Engineer: How does a small protein grip a site where aromatic rings lie beside charged side chains and exposed backbone, when every polar group it buries must give up water? The target is a DUF402 domain-containing protein from Chloroflexota, and the binder is an 81-residue minibinder.

Target: MPGMNELTIYKCDAHGKVIWQYQGQVSSREGSIIVVISYFNREDTPFQGIVFKTNDRFIETFYTDRWYNMFEIHDREDGHIKGWYCNIGRPAELKGKSGLFYEDLALDLWVTPDGTQQVLDEDEFYALKLDNDTQAQALAGLAQVQEFFYCKFKA

Starting binder: LNVREVPLTPEQDERLWRAADENPDANSPEVRRVVVEVLGLDVDPADIEVSVYRGPFGESIAVLAPDPDEGEITTLYLPRR

Structure prediction before any mutation:
């Protein structure tokens, strides 16, 4: 049976053009929060001192009212968390029967399992020359997700 | 809604990504000509727009092209093999 729990995730650029897409299985949908499970479908890929392995499990949290998402990445073999990759972008939108769209604004946060944070692609973000309101919303989104992880690791 | 995934053959993938890697501007006339030729599109290269995405989870080419059967613009989504 085609899964009513399957979504196509559409990553769009700042102009709304689809630049990346993939399938994911909805794990939960409550209010403004949509959690999707997907599996890395590329060959082993080095990233920031770790390796994304084929079939690593991504637990992806999308928000329809926040300017970020969070991808929690689990090793395919033992399930340990490799880190969190957070895209800064416009809130997700459900469109059509089974599409989830978000506009990526180039800015990302990488968080290692020990809580160390690294902001990625700031130069690309400023090169977009976003209007002031959009830029302020994106920077506020980054600050919000940074604060979430600071609080998570301060305990 | 008007996004169509077009899986590439190994030959198409190699030719398209060579053009993208050799040209700093993915929307240059040279890249657009290669896209039209490799995909066999029935459109003028001047009428398409090409974007390249390179992210930590993969790479793709997006082509905005007139769809002669639909009379509207379709995004051709070309994930890298």
């Amino acid at each position: 049976m085609p899964g009513m729990n399957e979504l196509t995730i559409y990553k769009c650029d700042a102009h709304g053009k689809v630049i990346w897409q993939y399938q994911g299985q909805v794990s939960s949908r409550e209010g403004s929060i949509i959690v999707v499970i997907s599996y890395f479908n590329r060959e082993d890929t080095p990233f920031q001192g770790i390796v994304f392995k084929t079939n690593d499990r991504f637990i992806e949290t999308f928000y329809t009212d926040r300017w970020y998402n969070m991808f929690e990445i689990h090793d395919r073999e033992d399930g340990h968390i490799k880190g969190w990759y957070c895209n800064i972008g416009r809130p997700a939108e459900l469109k059509g029967k089974s599409g989830l769209f978000y506009e990526d604004l180039a800015l990302d946060l990488w968080v290692t399992p020990d809580g160390t944070q690294q902001v990625l692609d700031e130069d690309e973000f400023y090169a977009l020359k976003l209007d002031n309101d959009t830029q302020a919303q994106a920077l506020a989104g980054l600050a919000q997700v940074q604060e979430f992880f600071y609080c998570k690791f301060k305990a | 809604l008007n996004v169509r995934e077009v899986p590439l053959t190994p030959e198409q993938d190699e030719r398209l990504w060579r053009a993208a890697d050799e040209n700093p501007d993915a929307n240059s006339p040279e890249v657009r000509r290669v896209v039209v030729e490799v995909l066999g599109l029935d459109v003028d290269p001047a009428d398409i727009e090409v974007s390249v995405y390179r992210g930590p989870f993969g790479e793709s080419i997006a082509v905005l092209a007139p769809d002669p059967d639909e009379g509207e613009i379709t995004t051709l989504y070309l994930p890298r093999r």

Analyst: It has to balance nonpolar packing against well-placed polar bonds. All the structures and changes in binding here are computed, not measured.

Engineer: Take binder swaps A62T and Y77F together. Ala62 grazes target Lys17 and Val18, while Tyr77 lies against target Ile19, Trp20 and Gln21, hydrogen-bonding to the Gln21 backbone. What is the impact?

Analyst: Predicted binding strength increases, and both swaps carry forward. Thr62 hydrogen-bonds to the target's Val18 backbone. Phe77 keeps Trp20 and Gln21 but loses Ile19 and the hydrogen bond, and binder Ser51 loses its bond to Lys17. The new backbone bond or the less polar ring may help, but neither swap can take the credit alone.

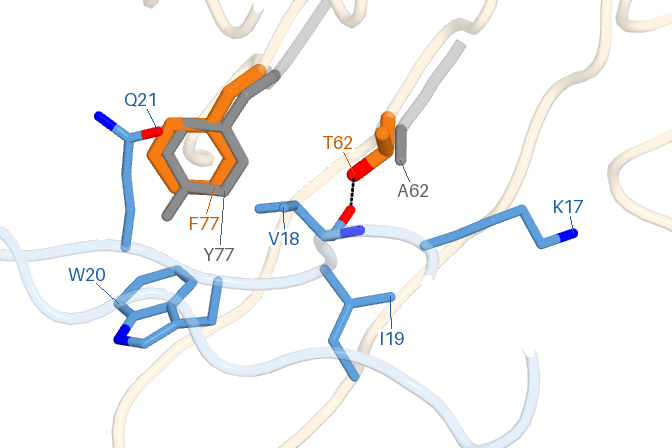
Y77F and A62T near target Lys17 through Gln21, with old side chains gray, new ones orange and target residues blue. Only one of the repeated predictions is pictured each time, with dashes for its possible hydrogen bonds; a bond that most other predictions lack is treated as absent in the text.

Engineer: Binder Asp69 sits in a loop with no lasting target contact. Does D69E damage the interface?

Analyst: No, predicted binding holds. Glu69 makes no lasting contact either, so a longer acid probably has nothing to reach. Asp69 stays.

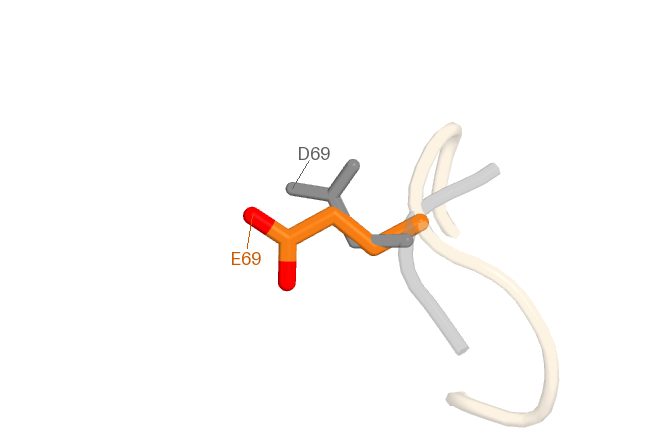
D69E, with no target residue near enough to draw.

Engineer: What do you anticipate from E59G with R80Q? Binder Glu59, in the third strand, brushes target Trp20, and the backbone of loop residue Arg80 hydrogen-bonds to target Arg42.

Analyst: A steep predicted decline, so neither is kept. Gln80 preserves the backbone bond and Gly59 skims Trp20 and Arg42, though binder Leu64 loses target Lys17. Glycine may loosen the strand, but the contacts explain little, and either swap could be responsible.

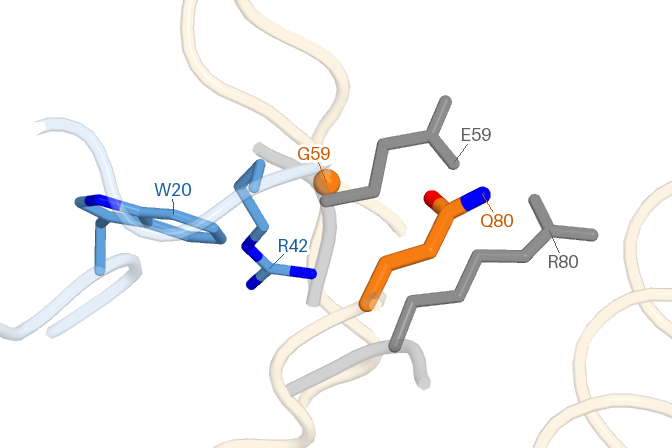
E59G and R80Q with target Trp20 and Arg42.

Engineer: What is the impact of D42P, at a binder loop position with no stable target contact?

Analyst: Predicted binding is about the same. Pro42 stays clear of the target too, and the loop apparently tolerates its rigidity. Binder Ser51 and Phe77 regain contacts with target Lys17 and Ile19, without a clear benefit. Asp42 remains.

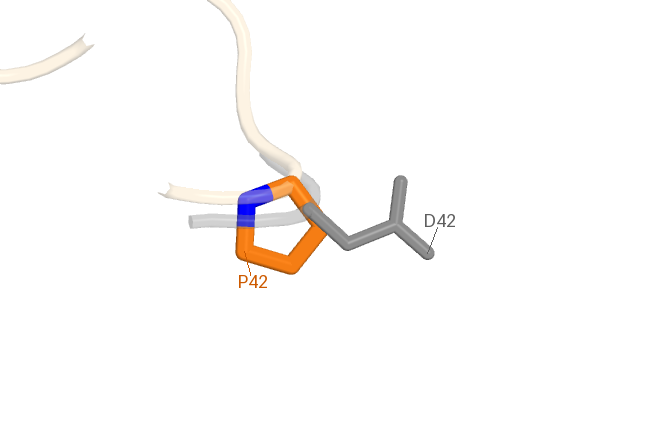
D42P, with no target residue in drawing range.

Engineer: Binder Ser60, in the third strand, rests on target Trp20 and hydrogen-bonds to the Ile19 backbone. Does S60A harm the interface?

Analyst: No, it is predicted to benefit binding, and joins the best design so far. Ala60 keeps the Trp20 contact without the hydrogen bond. Binder Thr62 also trades its Val18 bond for packing on target Ile19. A small nonpolar group may suit this spot because a hydroxyl's bond hardly repays the cost of shedding water.

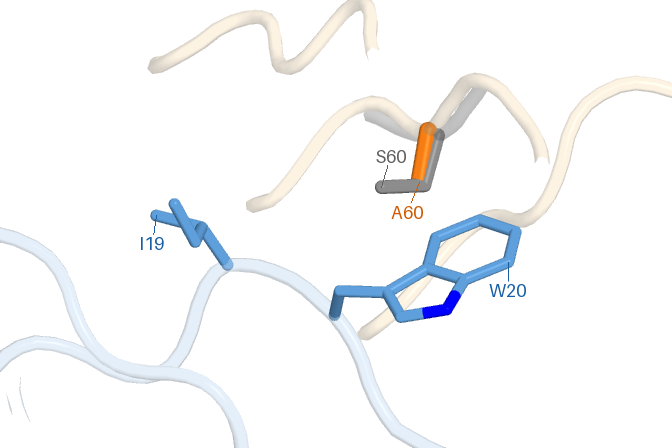
S60A beside target Ile19 and Trp20.

Engineer: What would you expect from A46G? Binder Ala46 is in a loop and has no persistent target contact.

Analyst: Essentially no predicted change. Gly46 has none either, so the missing methyl probably matters little to the interface. Ala46 is retained.

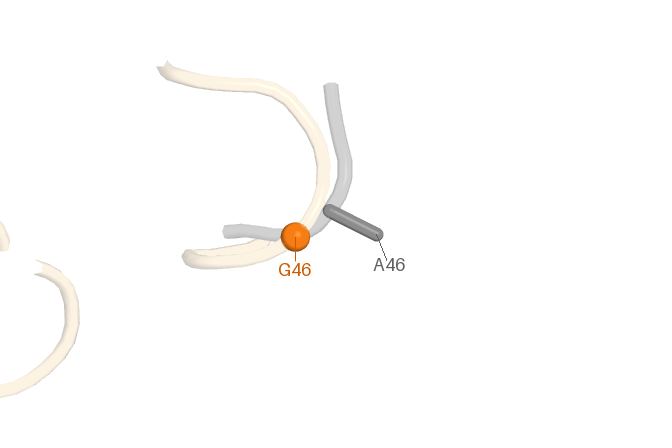
A46G, with no target residue close enough to show.

Engineer: Consider F57V with F77H. Binder Phe57 reaches from a loop into target Phe40, Phe52, Phe58, Phe71 and Tyr85, while Phe77 lies on target Trp20 and Gln21. What is the impact?

Analyst: Predicted binding strength drops sharply, and both swaps are discarded. The binder has no reliable modelled placement, so I cannot describe new contacts. Valine may underfill the aromatic pocket and histidine may be too polar, but this variant cannot separate them.

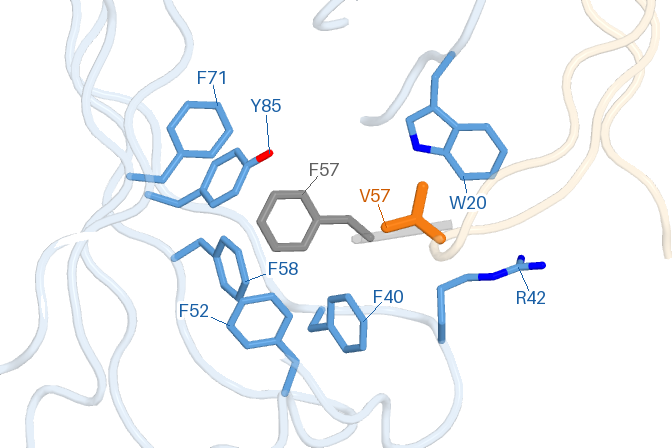
F57V with target Trp20, Phe40, Phe52, Phe58, Phe71 and Tyr85.

Engineer: Binder Tyr53, in the second strand, hydrogen-bonds to target Lys11 and lies against Lys11, Ile19 and Trp20. Does Y53D damage the interface?

Analyst: Yes, predicted binding suffers, so Tyr53 stays. Asp53 forms a salt bridge with Lys11 and still touches Ile19, but loses Trp20. The charge pair seems a poor substitute for a broad ring that covers nonpolar surface while offering a hydroxyl.

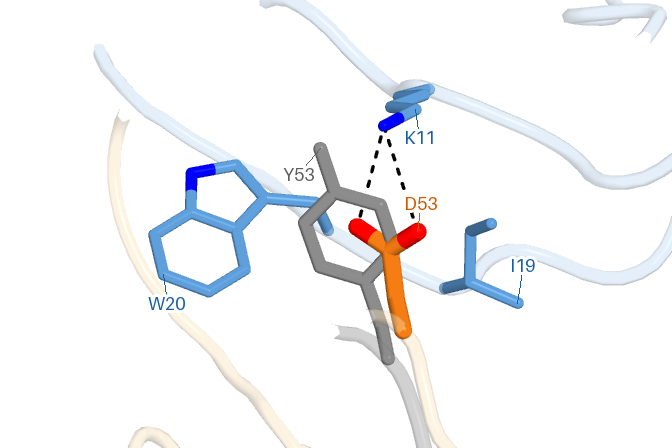
Y53D among target Lys11, Ile19 and Trp20.

Engineer: What about F77H alone, replacing the fourth-strand binder ring that meets target Trp20 and Gln21?

Analyst: I expect a large decline, so Phe77 stays. His77 touches the same residues, although binder Thr62 loses target Ile19. The smaller, more polar ring probably pays more to leave water and covers Trp20 less well. This swap could account for much of the decline it produced together with F57V.

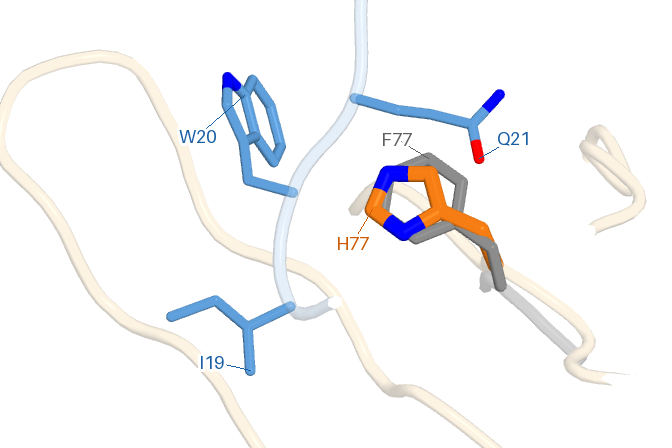
F77H near target Ile19, Trp20 and Gln21.

Engineer: Binder Glu49, in the second strand, forms a salt bridge with target Lys17, and Leu64, in the third, leans on the same lysine. What is the impact of E49H with L64R?

Analyst: Predicted binding strength is essentially unaffected, and neither is adopted. His49 has no lasting contact, while Arg64 packs against Lys17 and brings a like charge close. Both look unfavorable, so the contacts do not explain the result. Water may screen these charges.

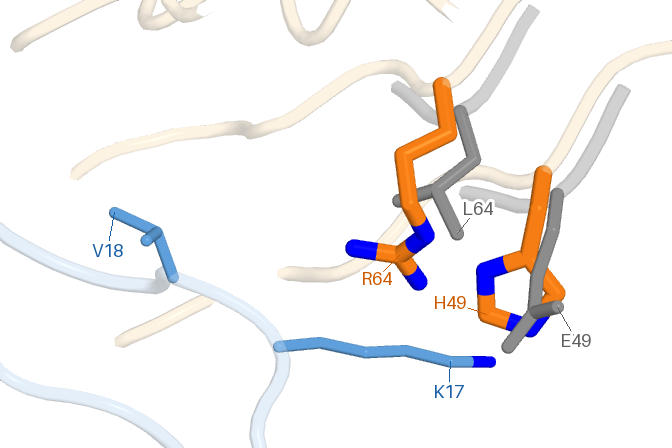
E49H and L64R near target Lys17 and Val18.

Engineer: Leu1, at the binder's N-terminus, touches target Tyr10 and Phe101 in the best design so far. Does L1F hurt?

Analyst: No, binding is predicted to hold. Phe1 keeps Phe101 and exchanges Tyr10 for target Val18, plausibly one nonpolar contact for another of similar worth. Leu1 remains.

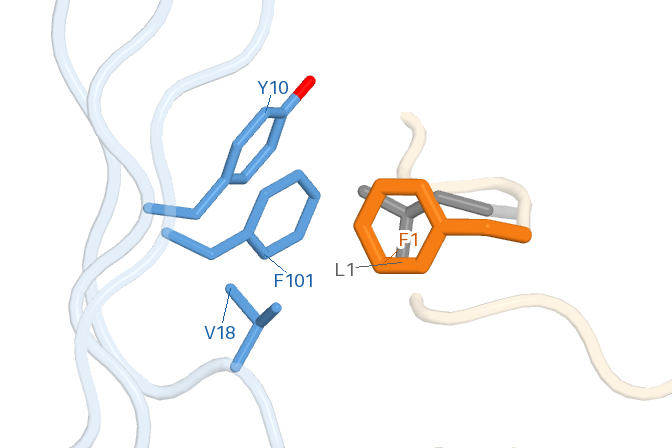
L1F with target Tyr10, Val18 and Phe101.

Engineer: Binder Val3, in the first strand, sits against target Tyr10 and Val18. What do you anticipate from V3F?

Analyst: A predicted decline, so Val3 stays. Phe3 keeps both contacts and reaches target Gln21, which also gains a hydrogen bond from binder Glu5. Those additions do not explain the loss. The ring may be too bulky here, or the strand may prefer a beta-branched residue.

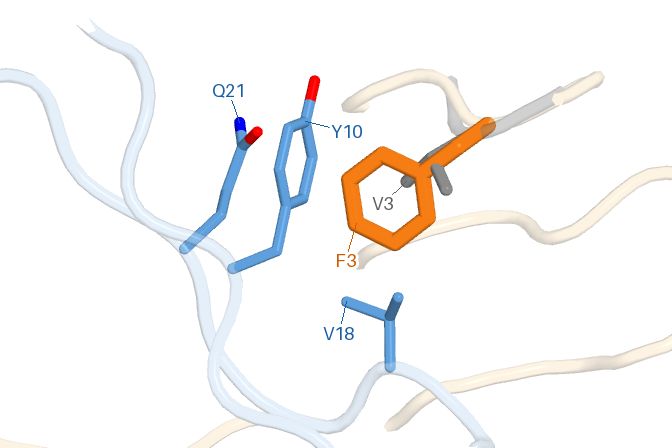
V3F with target Tyr10, Val18 and Gln21.

Engineer: Binder Ala60 rests on target Trp20. What is the impact of A60Q?

Analyst: Predicted binding strength decreases greatly, and Ala60 stays. Gln60 still touches Trp20 and hydrogen-bonds to the target's Ile19 backbone and Gln21. However, binder Phe77 shifts from Trp20 to Val18, Thr62 loses Ile19, and Val3 loses Tyr10. The long polar side chain seems to disrupt its neighbors' packing. As with serine, hydrogen bonding here does not outperform alanine.

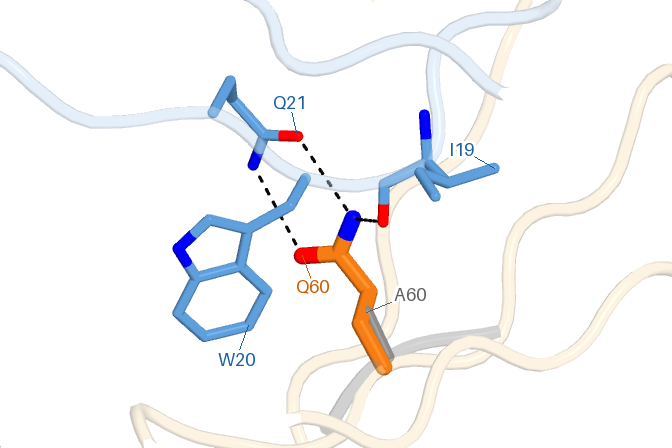
A60Q beside target Ile19, Trp20 and Gln21.

Engineer: Binder Arg80 bonds to target Arg42 through its backbone. Does R80Y damage the interface?

Analyst: Yes, binding is predicted to suffer, so Arg80 is kept. Tyr80 makes no sustained target contact. Tyrosine has the same backbone groups, so its ring probably changes how the binder's tail lies. Glutamine kept this bond in a paired variant that also declined, so the bond alone is no guarantee.

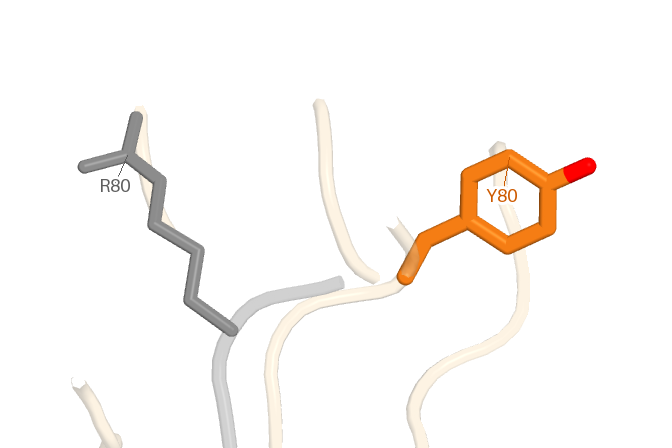
R80Y, with the old binder overlaid on the new pose and no target residue near enough to draw.

Engineer: What would you expect from F57I alone? Binder Phe57 nestles among target Phe40, Phe52, Phe58, Phe71 and Tyr85.

Analyst: A large predicted decline, so Phe57 stays. Ile57 touches only target Trp20 and Phe40, losing the rest of the pocket. Being hydrophobic is apparently not enough: a short, branched side chain lacks the reach and flat face of a ring, which would apply to valine too.

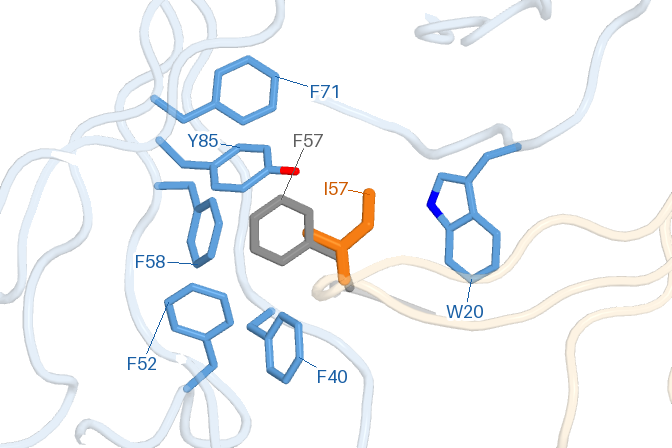
F57I with target Trp20, Phe40, Phe52, Phe58, Phe71 and Tyr85.

Engineer: Binder Ser51, in the second strand, now only grazes target Lys17. What is the impact of S51I?

Analyst: Predicted binding strength increases, and the swap carries forward. Ile51 packs against Lys17. Binder Thr62 regains its bond to the target's Val18 backbone while losing Ile19, and Leu1 loses Tyr10. Lysine's hydrocarbon stem offers nonpolar surface that isoleucine probably covers well, and beta branching may also steady the strand.

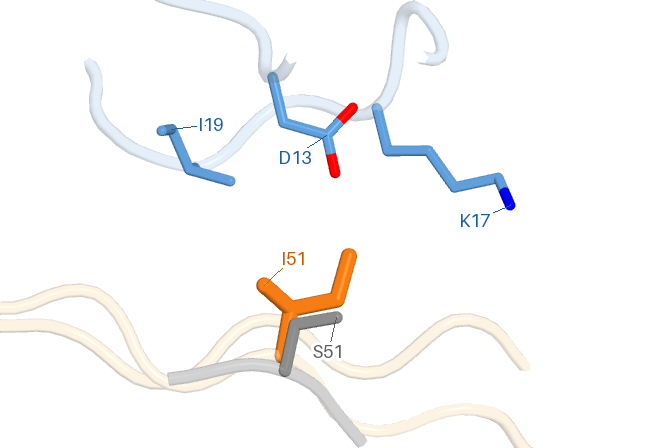
S51I near target Asp13, Lys17 and Ile19.

Engineer: Does V3I harm the interface, where binder Val3 meets target Tyr10 and Val18?

Analyst: No, predicted binding holds, and Val3 is retained. Ile3 makes the same contacts. The position seems to accept a slightly larger branched side chain, unlike the phenylalanine ring, without gaining from it.

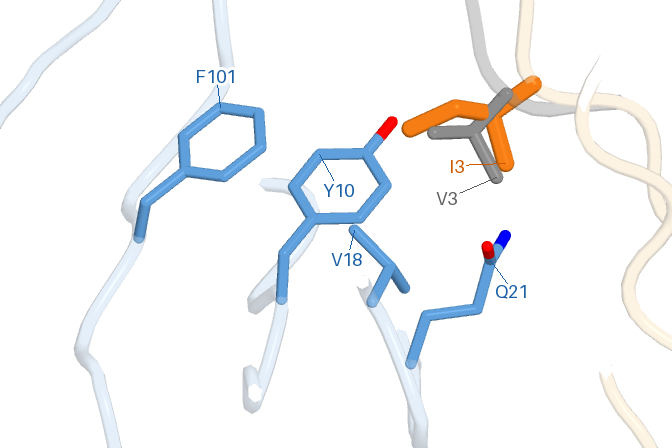
V3I with target Tyr10, Val18, Gln21 and Phe101.

Engineer: Which design is best overall?

Analyst: The one carrying S51I, S60A, A62T and Y77F. It is predicted to bind far better than the start, with a confidently modelled interface.

Its sequence: LNVREVPLTPEQDERLWRAADENPDANSPEVRRVVVEVLGLDVDPADIEVIVYRGPFGEAITVLAPDPDEGEITTLFLPRR

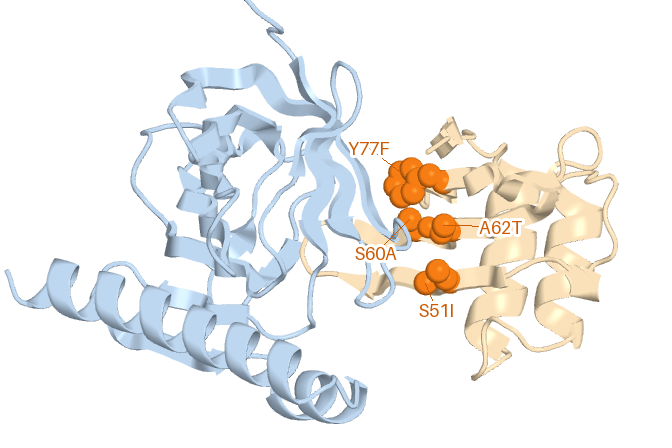
The whole final complex, with the target pale blue, the binder pale orange and side chains that differ from the start as orange spheres.

Engineer: So what does this target want from a binder?

Analyst: The predictions favor well-fitted nonpolar packing. Binder Phe57 fills the target's aromatic pocket, with Pro56 beside it on target Phe47 and Tyr85. Around target Trp20, they favor binder Tyr53, a hydrophobic ring at 77 and a small nonpolar residue at 60. Binder Ile51 covers target Lys17, and valine or isoleucine at 3 suits target Tyr10 and Val18. Binder Thr62 and Arg80 add hydrogen bonds involving backbone, though threonine's own contribution is not isolated.

The swaps tried at binder positions 1, 42, 46 and 69, and the pair at 49 and 64, make little predicted difference. The predictions argue against a short aliphatic residue at 57, histidine at 77, aspartate at 53, glutamine at 60, phenylalanine at 3, tyrosine at 80, and E59G with R80Q. Above all, they disfavor gaining a hydrogen bond or salt bridge at the expense of packing on target Trp20.